The target was allograft inflammatory factor 1.

Target sequence: MSQTRDLQGGKAFGLLKAQQEERLDEINKQFLDDPKYSSDEDLPSKLEGFKEKYMEFDLNGNGDIDIMSLKRMLEKLGVPKTHLELKKLIGEVSSGSGETFSYPDFLRMMLGKRSAILKMILMYEEKAREKEKPTGPPAKKAISELP

Starting minibinder sequence: SNEGPAERAERLRIKAILMYHVRAEIRRLELQIILIKIFGGGARKTIRDLEQQLRELEQKLAKLKAMQ

In silico complex, binder last:
């Protein structure tokens, strides 16, 4: 679309940043309503501070952080990671294509969360022990389960 | 009791899938810890808890890998 060419061309950039910030505010409202975080008395001020930190990154058109923006930030902060290392890390936390890191992803990192993976490991270990027991025919499972 | 070959193959497939997700969670925790150390200010207890979770997952991964 045509843009103004006046000497204050920063209006288009300022509007983009305002739109990005509005989107982050909408996401903050979602987190404020999430019962998972409701016990944190400081949640509103934390979310506002995290929004400010997130906007220190170079955000792409979707409001996400790509690998190079994350790499530049970590280098600036003295925690350099290779492109390959970052690709692997982002791939595990990204809700999207695996090449970008979203604001919800960032908030989940900063607020912490309790992992359910240890419970799933325990359930697997228990099921494996049941298969090792010296009783009964091997195919005693209910219609809906597998070994 | 002994499981049959098809049952063993299925159990080992489930194990491999679980191990993939455990490795993914380990990497997620690594990034989470890095970001909280940098931006989290005063979050020492949270960092310790996450580092303990990371160590537990690493130990469990090793145990899963060793299971027959």

All structures and binding outcomes described here were computed rather than measured.

## Candidate 1

After substitution of binder arginine 27 to aspartate, predicted affinity was maintained relative to the starting design, which served as the reference. Both side chains, on the first helix, lay against target Leu89 and Glu92. Aspartate brought a like charge near Glu92 at no evident cost, but was not adopted.

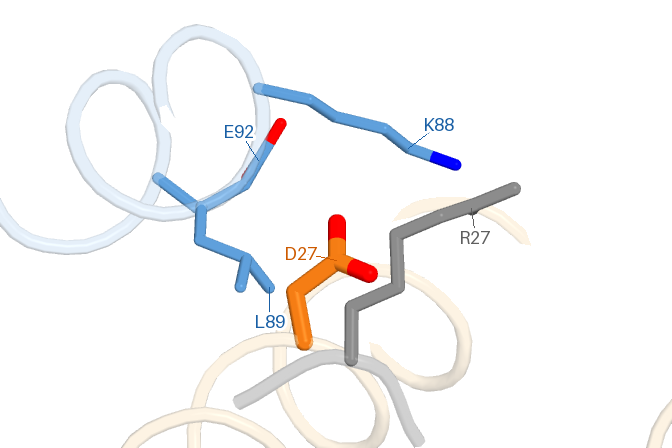
Arginine 27 to aspartate, with the old side chain gray, the new one orange, and target Lys88, Leu89 and Glu92 blue. Each close-up shows one of several predicted models, with close polar atoms joined by dashes; the discussion ignores those that don't recur across predictions.

## Candidate 2

Changing isoleucine 36 to tryptophan, on the first helix, seemed to help predicted binding. Isoleucine had touched only target Met110. Tryptophan kept that contact, reached target Phe50 and hydrogen-bonded to the Met110 backbone, suggesting that the site suited a large ring with a hydrogen-bond donor. This candidate became the reference.

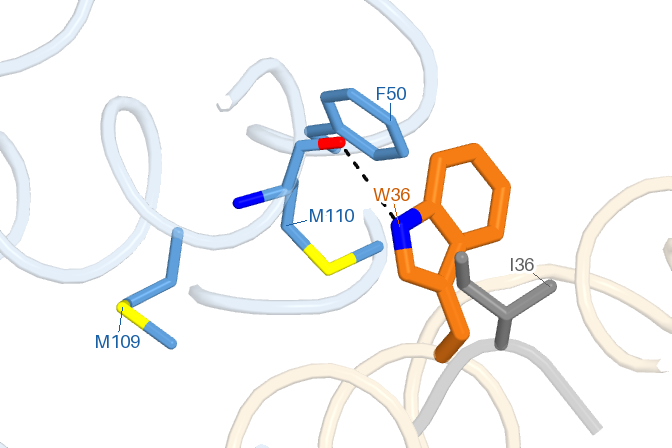
Isoleucine 36 to tryptophan, beside target Phe50, Met109 and Met110.

## Candidate 3

Isoleucine 34 to glutamate, leucine 35 to lysine and phenylalanine 39 to leucine were together predicted to bind far more loosely than the reference. The original residues had covered a largely hydrophobic target surface including Phe57, Leu74, Phe101, Phe106 and Met109. Charges probably suited it poorly, but the candidate could not be placed reliably, and no substitution could be blamed individually.

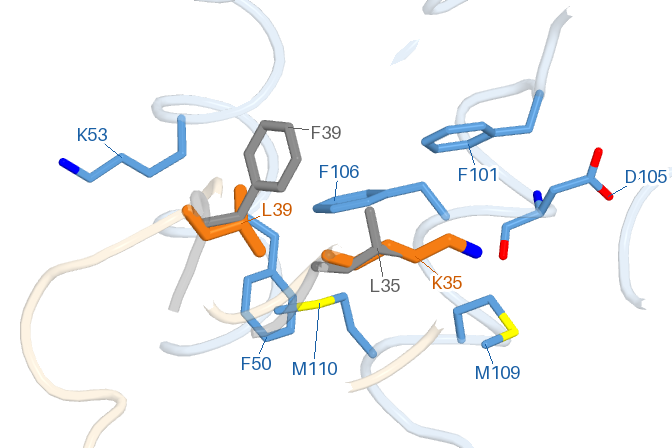
Phenylalanine 39 to leucine and leucine 35 to lysine, overlaid on the reference pose near target Phe101, Phe106 and Met109.

## Candidate 4

Following lysine 60 to alanine, on the second helix, computed affinity held about level. Alanine gave up a salt bridge to target Glu125 but still touched Ile121, while binder Glu56 gained a bridge to target Arg114. The lost pairing appeared dispensable or compensated, and the reference stood.

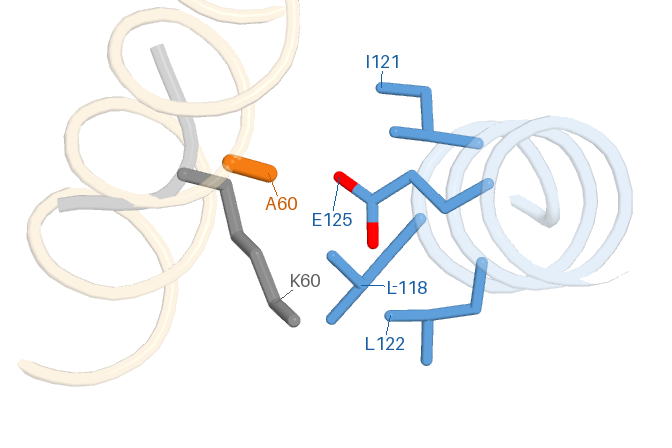
Lysine 60 to alanine, near target Ile121 and Glu125.

## Candidate 5

Asparagine 2 to leucine with leucine 18 to methionine seemed neutral for predicted binding. Binder position 2, in a loop, made no consistent contact in either form. On the first helix, Met18 kept target Ile121 and Tyr124 but exchanged Ile117 and Met120 for Ile143, so another flexible hydrophobic residue apparently served. Neither substitution was kept.

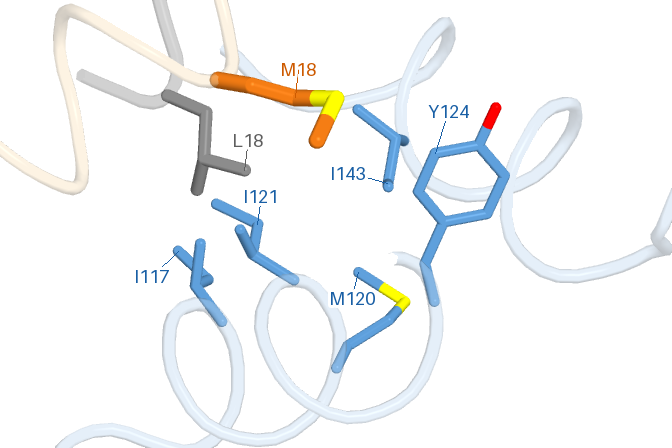
Leucine 18 to methionine, among target Ile117, Met120, Ile121, Tyr124 and Ile143.

## Candidate 6

Leucine 57 to glycine gave a candidate expected to bind more loosely than the reference. Leucine had rested on target Ile117 and Leu118, whereas glycine made no lasting contact. The loss of hydrophobic packing was a likely cause, and glycine may also have destabilized the second helix.

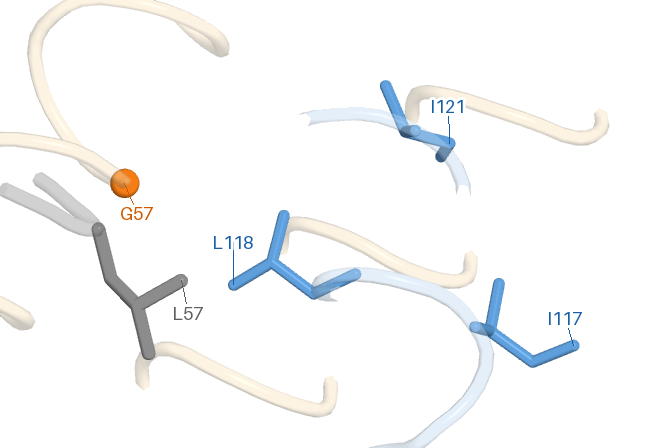
Leucine 57 to glycine, opposite target Ile117, Leu118 and Ile121.

## Candidate 7

With valine 22 to alanine and glutamine 32 to lysine, both on the first helix, predicted affinity increased greatly. Ala22 only grazed target Ile117 and Ile121, where valine had packed. Lys32 kept a hydrogen bond to the target backbone at Gly112, lost one at Met109 and added contact with Met110. Binder His21 also reached target Ile117, so the helix may have settled more favorably. Neither substitution was tested alone, and both entered the new reference.

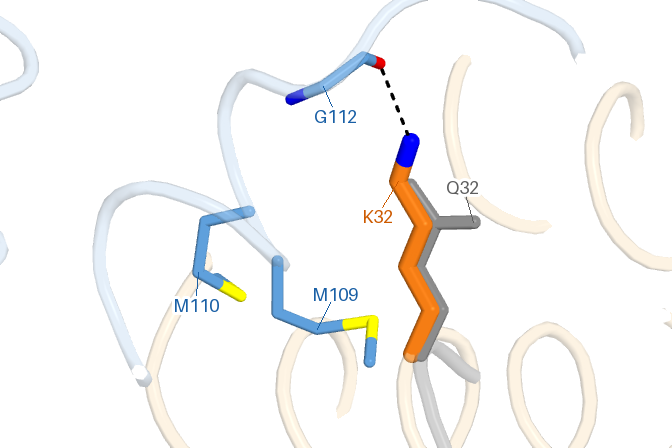
Glutamine 32 to lysine, beside target Met109, Met110 and Gly112.

## Candidate 8

Leucine 31 to threonine, on the first helix, appeared to make little difference to modelled binding. Leucine had contacted target Leu70, Leu89, Val93 and Phe101, while the smaller, polar threonine met only Glu92. Gains elsewhere, including binder Trp36 against target Lys46 and binder Ile38 against target Leu74, may have offset the loss. The reference was unchanged.

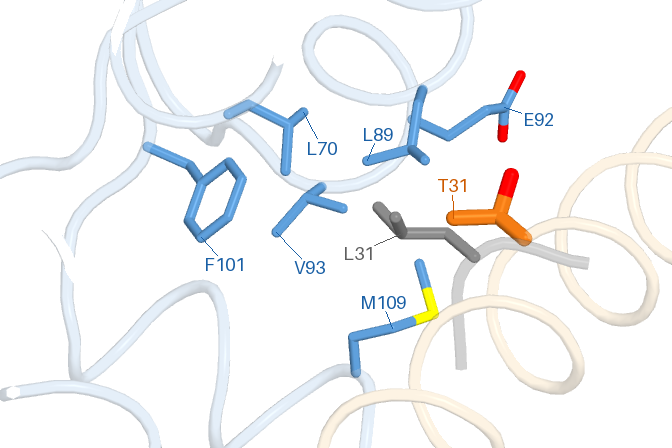
Leucine 31 to threonine, with target Leu70, Leu89, Glu92, Val93 and Phe101.

## Candidate 9

Lysine 15 to isoleucine was predicted to be about indistinguishable from the reference and was not retained. Either residue leaned from the first helix onto target Tyr124, suggesting that this contact depended on hydrocarbon surface more than charge.

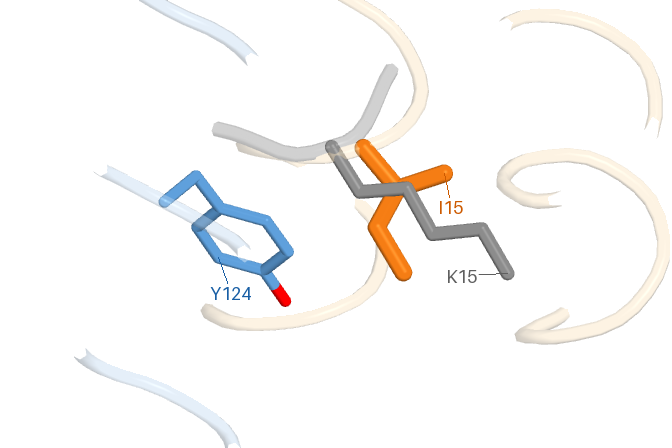
Lysine 15 to isoleucine, against target Tyr124.

## Candidate 10

After leucine 31 to threonine, lysine 60 to alanine and lysine 63 to arginine, computed affinity increased. Thr31 again traded hydrophobic contacts for target Glu92, and Ala60 kept only target Ile121, losing its salt bridge to Glu125. On the second helix, Lys63 had touched target Glu125 close to the like-charged Arg129, whereas Arg63 formed a salt bridge with Glu125.

The first two substitutions had each been neutral, which pointed toward the arginine, although a combined effect remained possible. All three passed into the new reference.

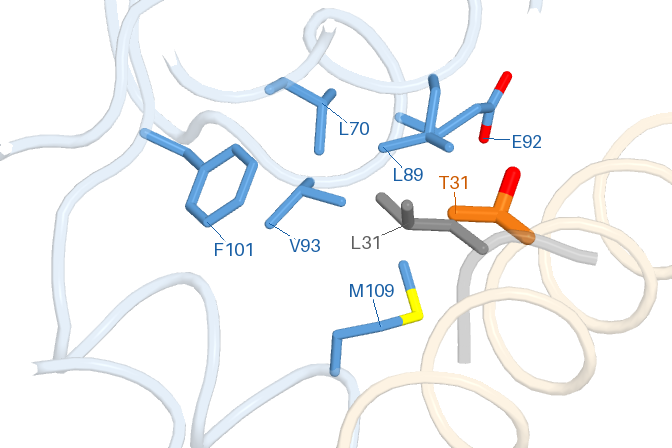
Leucine 31 to threonine, near target Leu89, Glu92 and Val93.

## Candidate 11

Lysine 15 to methionine, threonine 31 to valine and aspartate 49 to asparagine seemed neutral in the prediction. Met15 still touched target Tyr124, and Val31 added target Leu89 to its contact with Glu92. Binder position 49, on the second helix, had no steady partner either way. The extra hydrophobic contact brought no evident gain, and the reference stood.

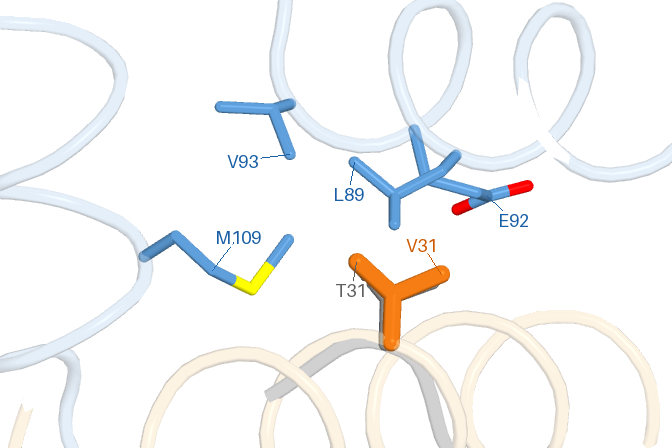
Threonine 31 to valine, beside target Leu89 and Glu92.

## Candidate 12

Glycine 40 to phenylalanine with leucine 64 to lysine was expected to bind more loosely than the reference. On the first helix, Phe40 reached target Gly49, Phe50, Lys53 and Met110, where glycine had only brushed Phe50. On the second, Lys64 largely lost leucine's packing against target Ile121 and Tyr124. That loss may have outweighed the new contacts, though the effects were not separated.

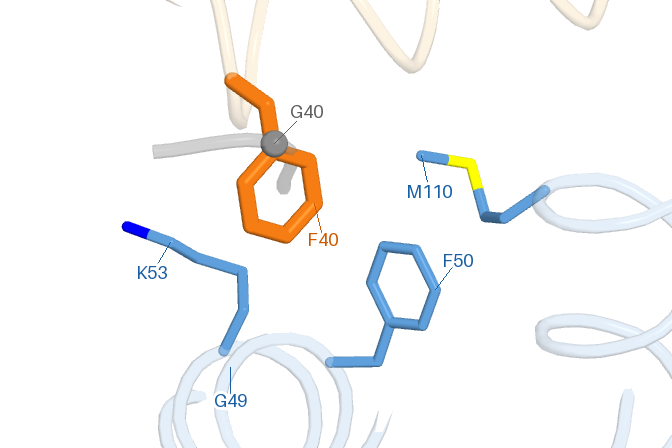
Glycine 40 to phenylalanine, with target Gly49, Phe50, Lys53 and Met110.

## Candidate 13

Following isoleucine 14 to methionine and isoleucine 38 to leucine, predicted affinity was maintained. These conservative first-helix changes preserved the contacts of position 14 with target Tyr124 and of position 38 with target Leu74 and Leu77. Neither was carried forward.

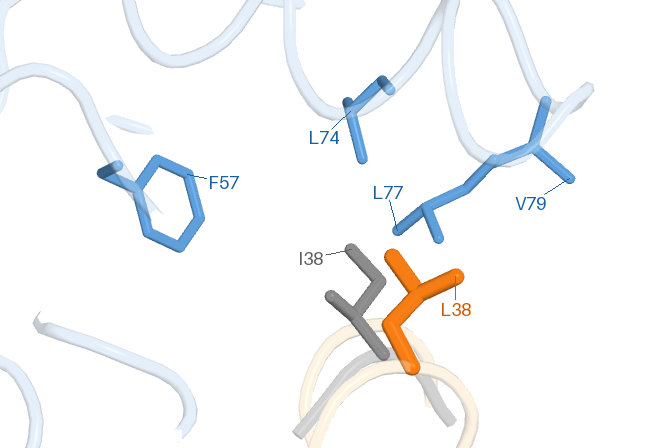
Isoleucine 38 to leucine, near target Leu74 and Leu77.

## Candidate 14

Leucine 18 to aspartate, arginine 63 to lysine and methionine 67 to phenylalanine seemed to hurt predicted binding severely. Leu18 had packed against target Met120, Ile121 and Tyr124, a patch that aspartate scarcely reached. Lys63 preserved the bridge to target Glu125, while Phe67, in the binder's tail, met target Ala128 instead of Tyr124 and Glu125. A short, charged residue facing hydrophobic surface was the likeliest cause, but was not isolated.

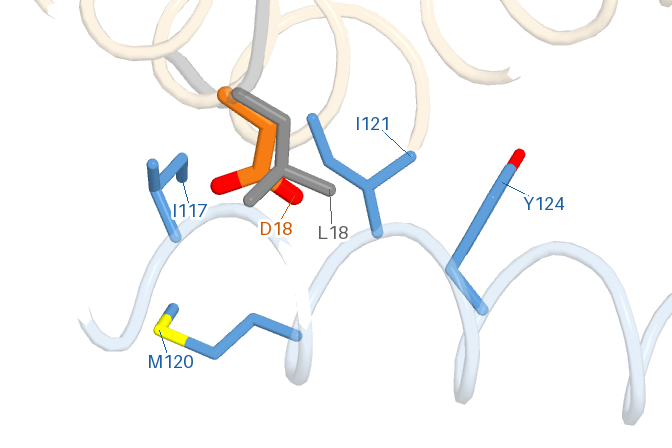
Leucine 18 to aspartate, facing target Ile117, Met120, Ile121 and Tyr124.

## Candidate 15

Glutamate 25 to isoleucine, alanine 60 to tryptophan and leucine 64 to lysine were modelled as binding far more loosely than the reference. On the first helix, Ile25 kept target Ile117 and exchanged Ser115 for Leu118. Trp60, despite its bulk, touched only target Ile121, as alanine had. Lys64 lost target Ile121 and Tyr124, and binder Arg11 and Lys15 also left that tyrosine, as in candidate 12. The repetition implicated Lys64 without clearing the other substitutions.

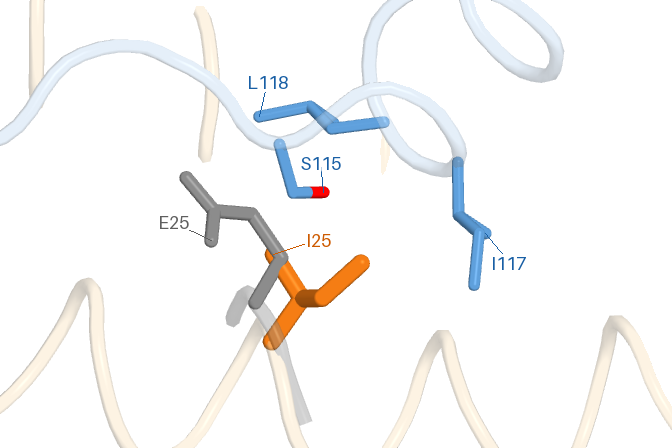
Glutamate 25 to isoleucine, beside target Ser115, Ile117 and Leu118.

## Candidate 16

With alanine 22 to leucine and glutamate 25 to aspartate, computed affinity decreased. Leu22 pressed on target Ile117 and Ile121, which alanine had only grazed. Asp25 hydrogen-bonded to target Ser115 but lost Ile117, as did binder His21 and Leu57. The larger leucine may have crowded its neighbors away, although aspartate could also have contributed.

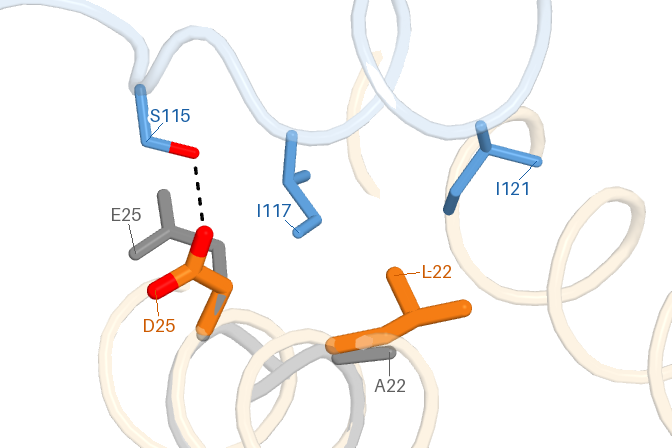
Glutamate 25 to aspartate and alanine 22 to leucine, with target Ser115, Ile117 and Ile121.

## Candidate 17

Glutamate 25 to asparagine appeared neutral for modelled binding. Glutamate had lain against target Ser115 and Ile117, and asparagine hydrogen-bonded to the former while still touching the latter. A negative charge therefore seemed unnecessary here. The reference kept its glutamate.

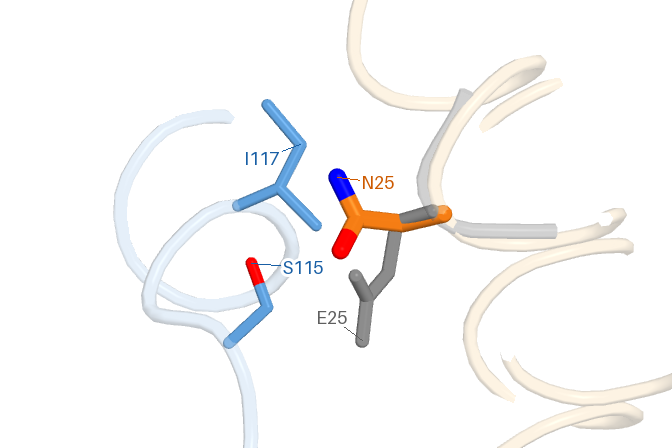
Glutamate 25 to asparagine, near target Ser115 and Ile117.

## Candidate 18

Isoleucine 34 to alanine, glutamate 56 to glutamine and alanine 60 to glutamine were predicted to loosen binding greatly. Ala34 touched target Val79 in place of Leu89, Gln56 traded the salt bridge with target Arg114 for contact with Leu118, and Gln60 moved from target Ile121 to Leu118 and Leu122. Lost hydrophobic bulk and lost charge pairing were both plausible causes, but the contacts did not single one out.

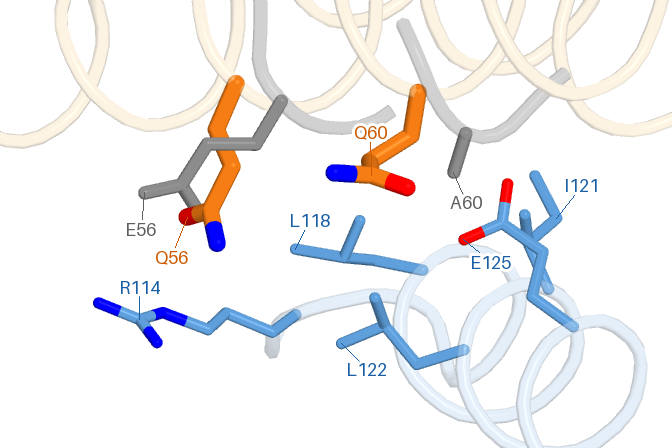
Alanine 60 to glutamine and glutamate 56 to glutamine, with target Arg114, Leu118, Ile121 and Leu122.

## Candidate 19

Lysine 32 to tyrosine seemed to hurt predicted binding. Tyrosine still lay against target Met109 and Met110, but its hydrogen bond went to the backbone of Met110 instead of Gly112. Binder Trp36 lost its own bond to Met110 and its contact with target Lys46, suggesting that the two rings competed for one site.

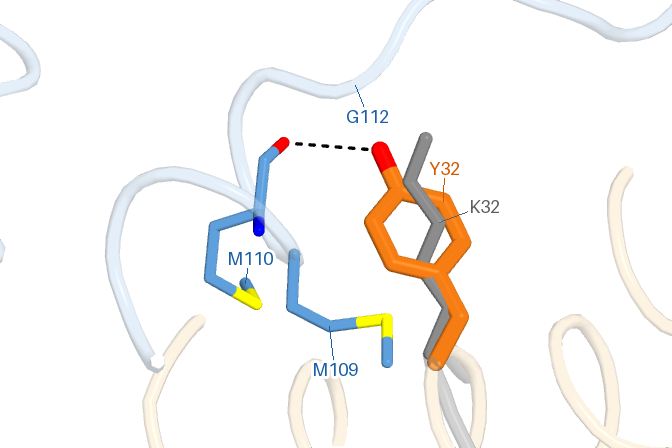
Lysine 32 to tyrosine, beside target Met109, Met110 and Gly112.

## What the predictions favored

The best design was candidate 10, predicted to bind far better than the start. It carried valine 22 to alanine, leucine 31 to threonine, glutamine 32 to lysine, isoleucine 36 to tryptophan, lysine 60 to alanine and lysine 63 to arginine.

Final sequence: SNEGPAERAERLRIKAILMYHARAEIRRLETKIILWKIFGGGARKTIRDLEQQLRELEQALARLKAMQ

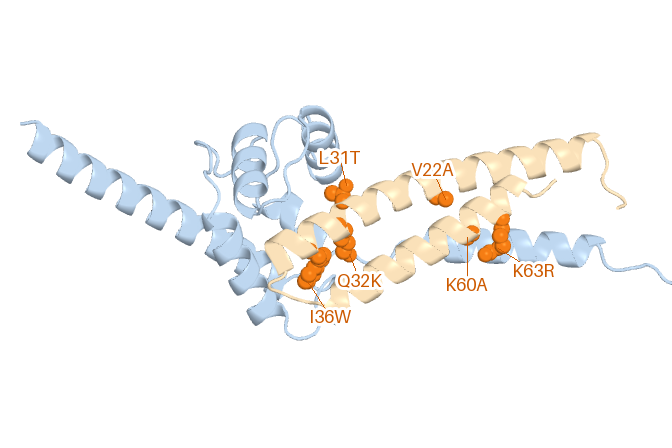
The final complex, with the target pale blue, the binder pale orange and side chains differing from the start as orange spheres.

The predictions favored hydrophobic coverage of two target surfaces. Binder Ile34, Leu35, Trp36, Ile38 and Phe39 covered the region around target Phe50, Leu74, Phe106 and Met110, with tryptophan supplying both a broad ring and a hydrogen bond. Binder Leu18, Leu57 and Leu64 gripped the target helix from Ile117 to Tyr124, where sizeable nonpolar side chains were preferred.

Between these anchors, the predictions favored a small residue at binder position 22 together with lysine at 32. Binder Glu56 and Arg63 supplied salt bridges to target Arg114 and Glu125, although neither was tested alone. Binder positions 14, 15, 27, 31 and 38 tolerated the alternatives tried, as did 25 with asparagine and 60 with alanine.

The clearest choices to avoid were glycine at binder position 57 and tyrosine at 32. On the less direct evidence of combined substitutions, the predictions also disfavored charges at 18, 34, 35 and 64, smaller side chains at 34 and 39, and added bulk at 22.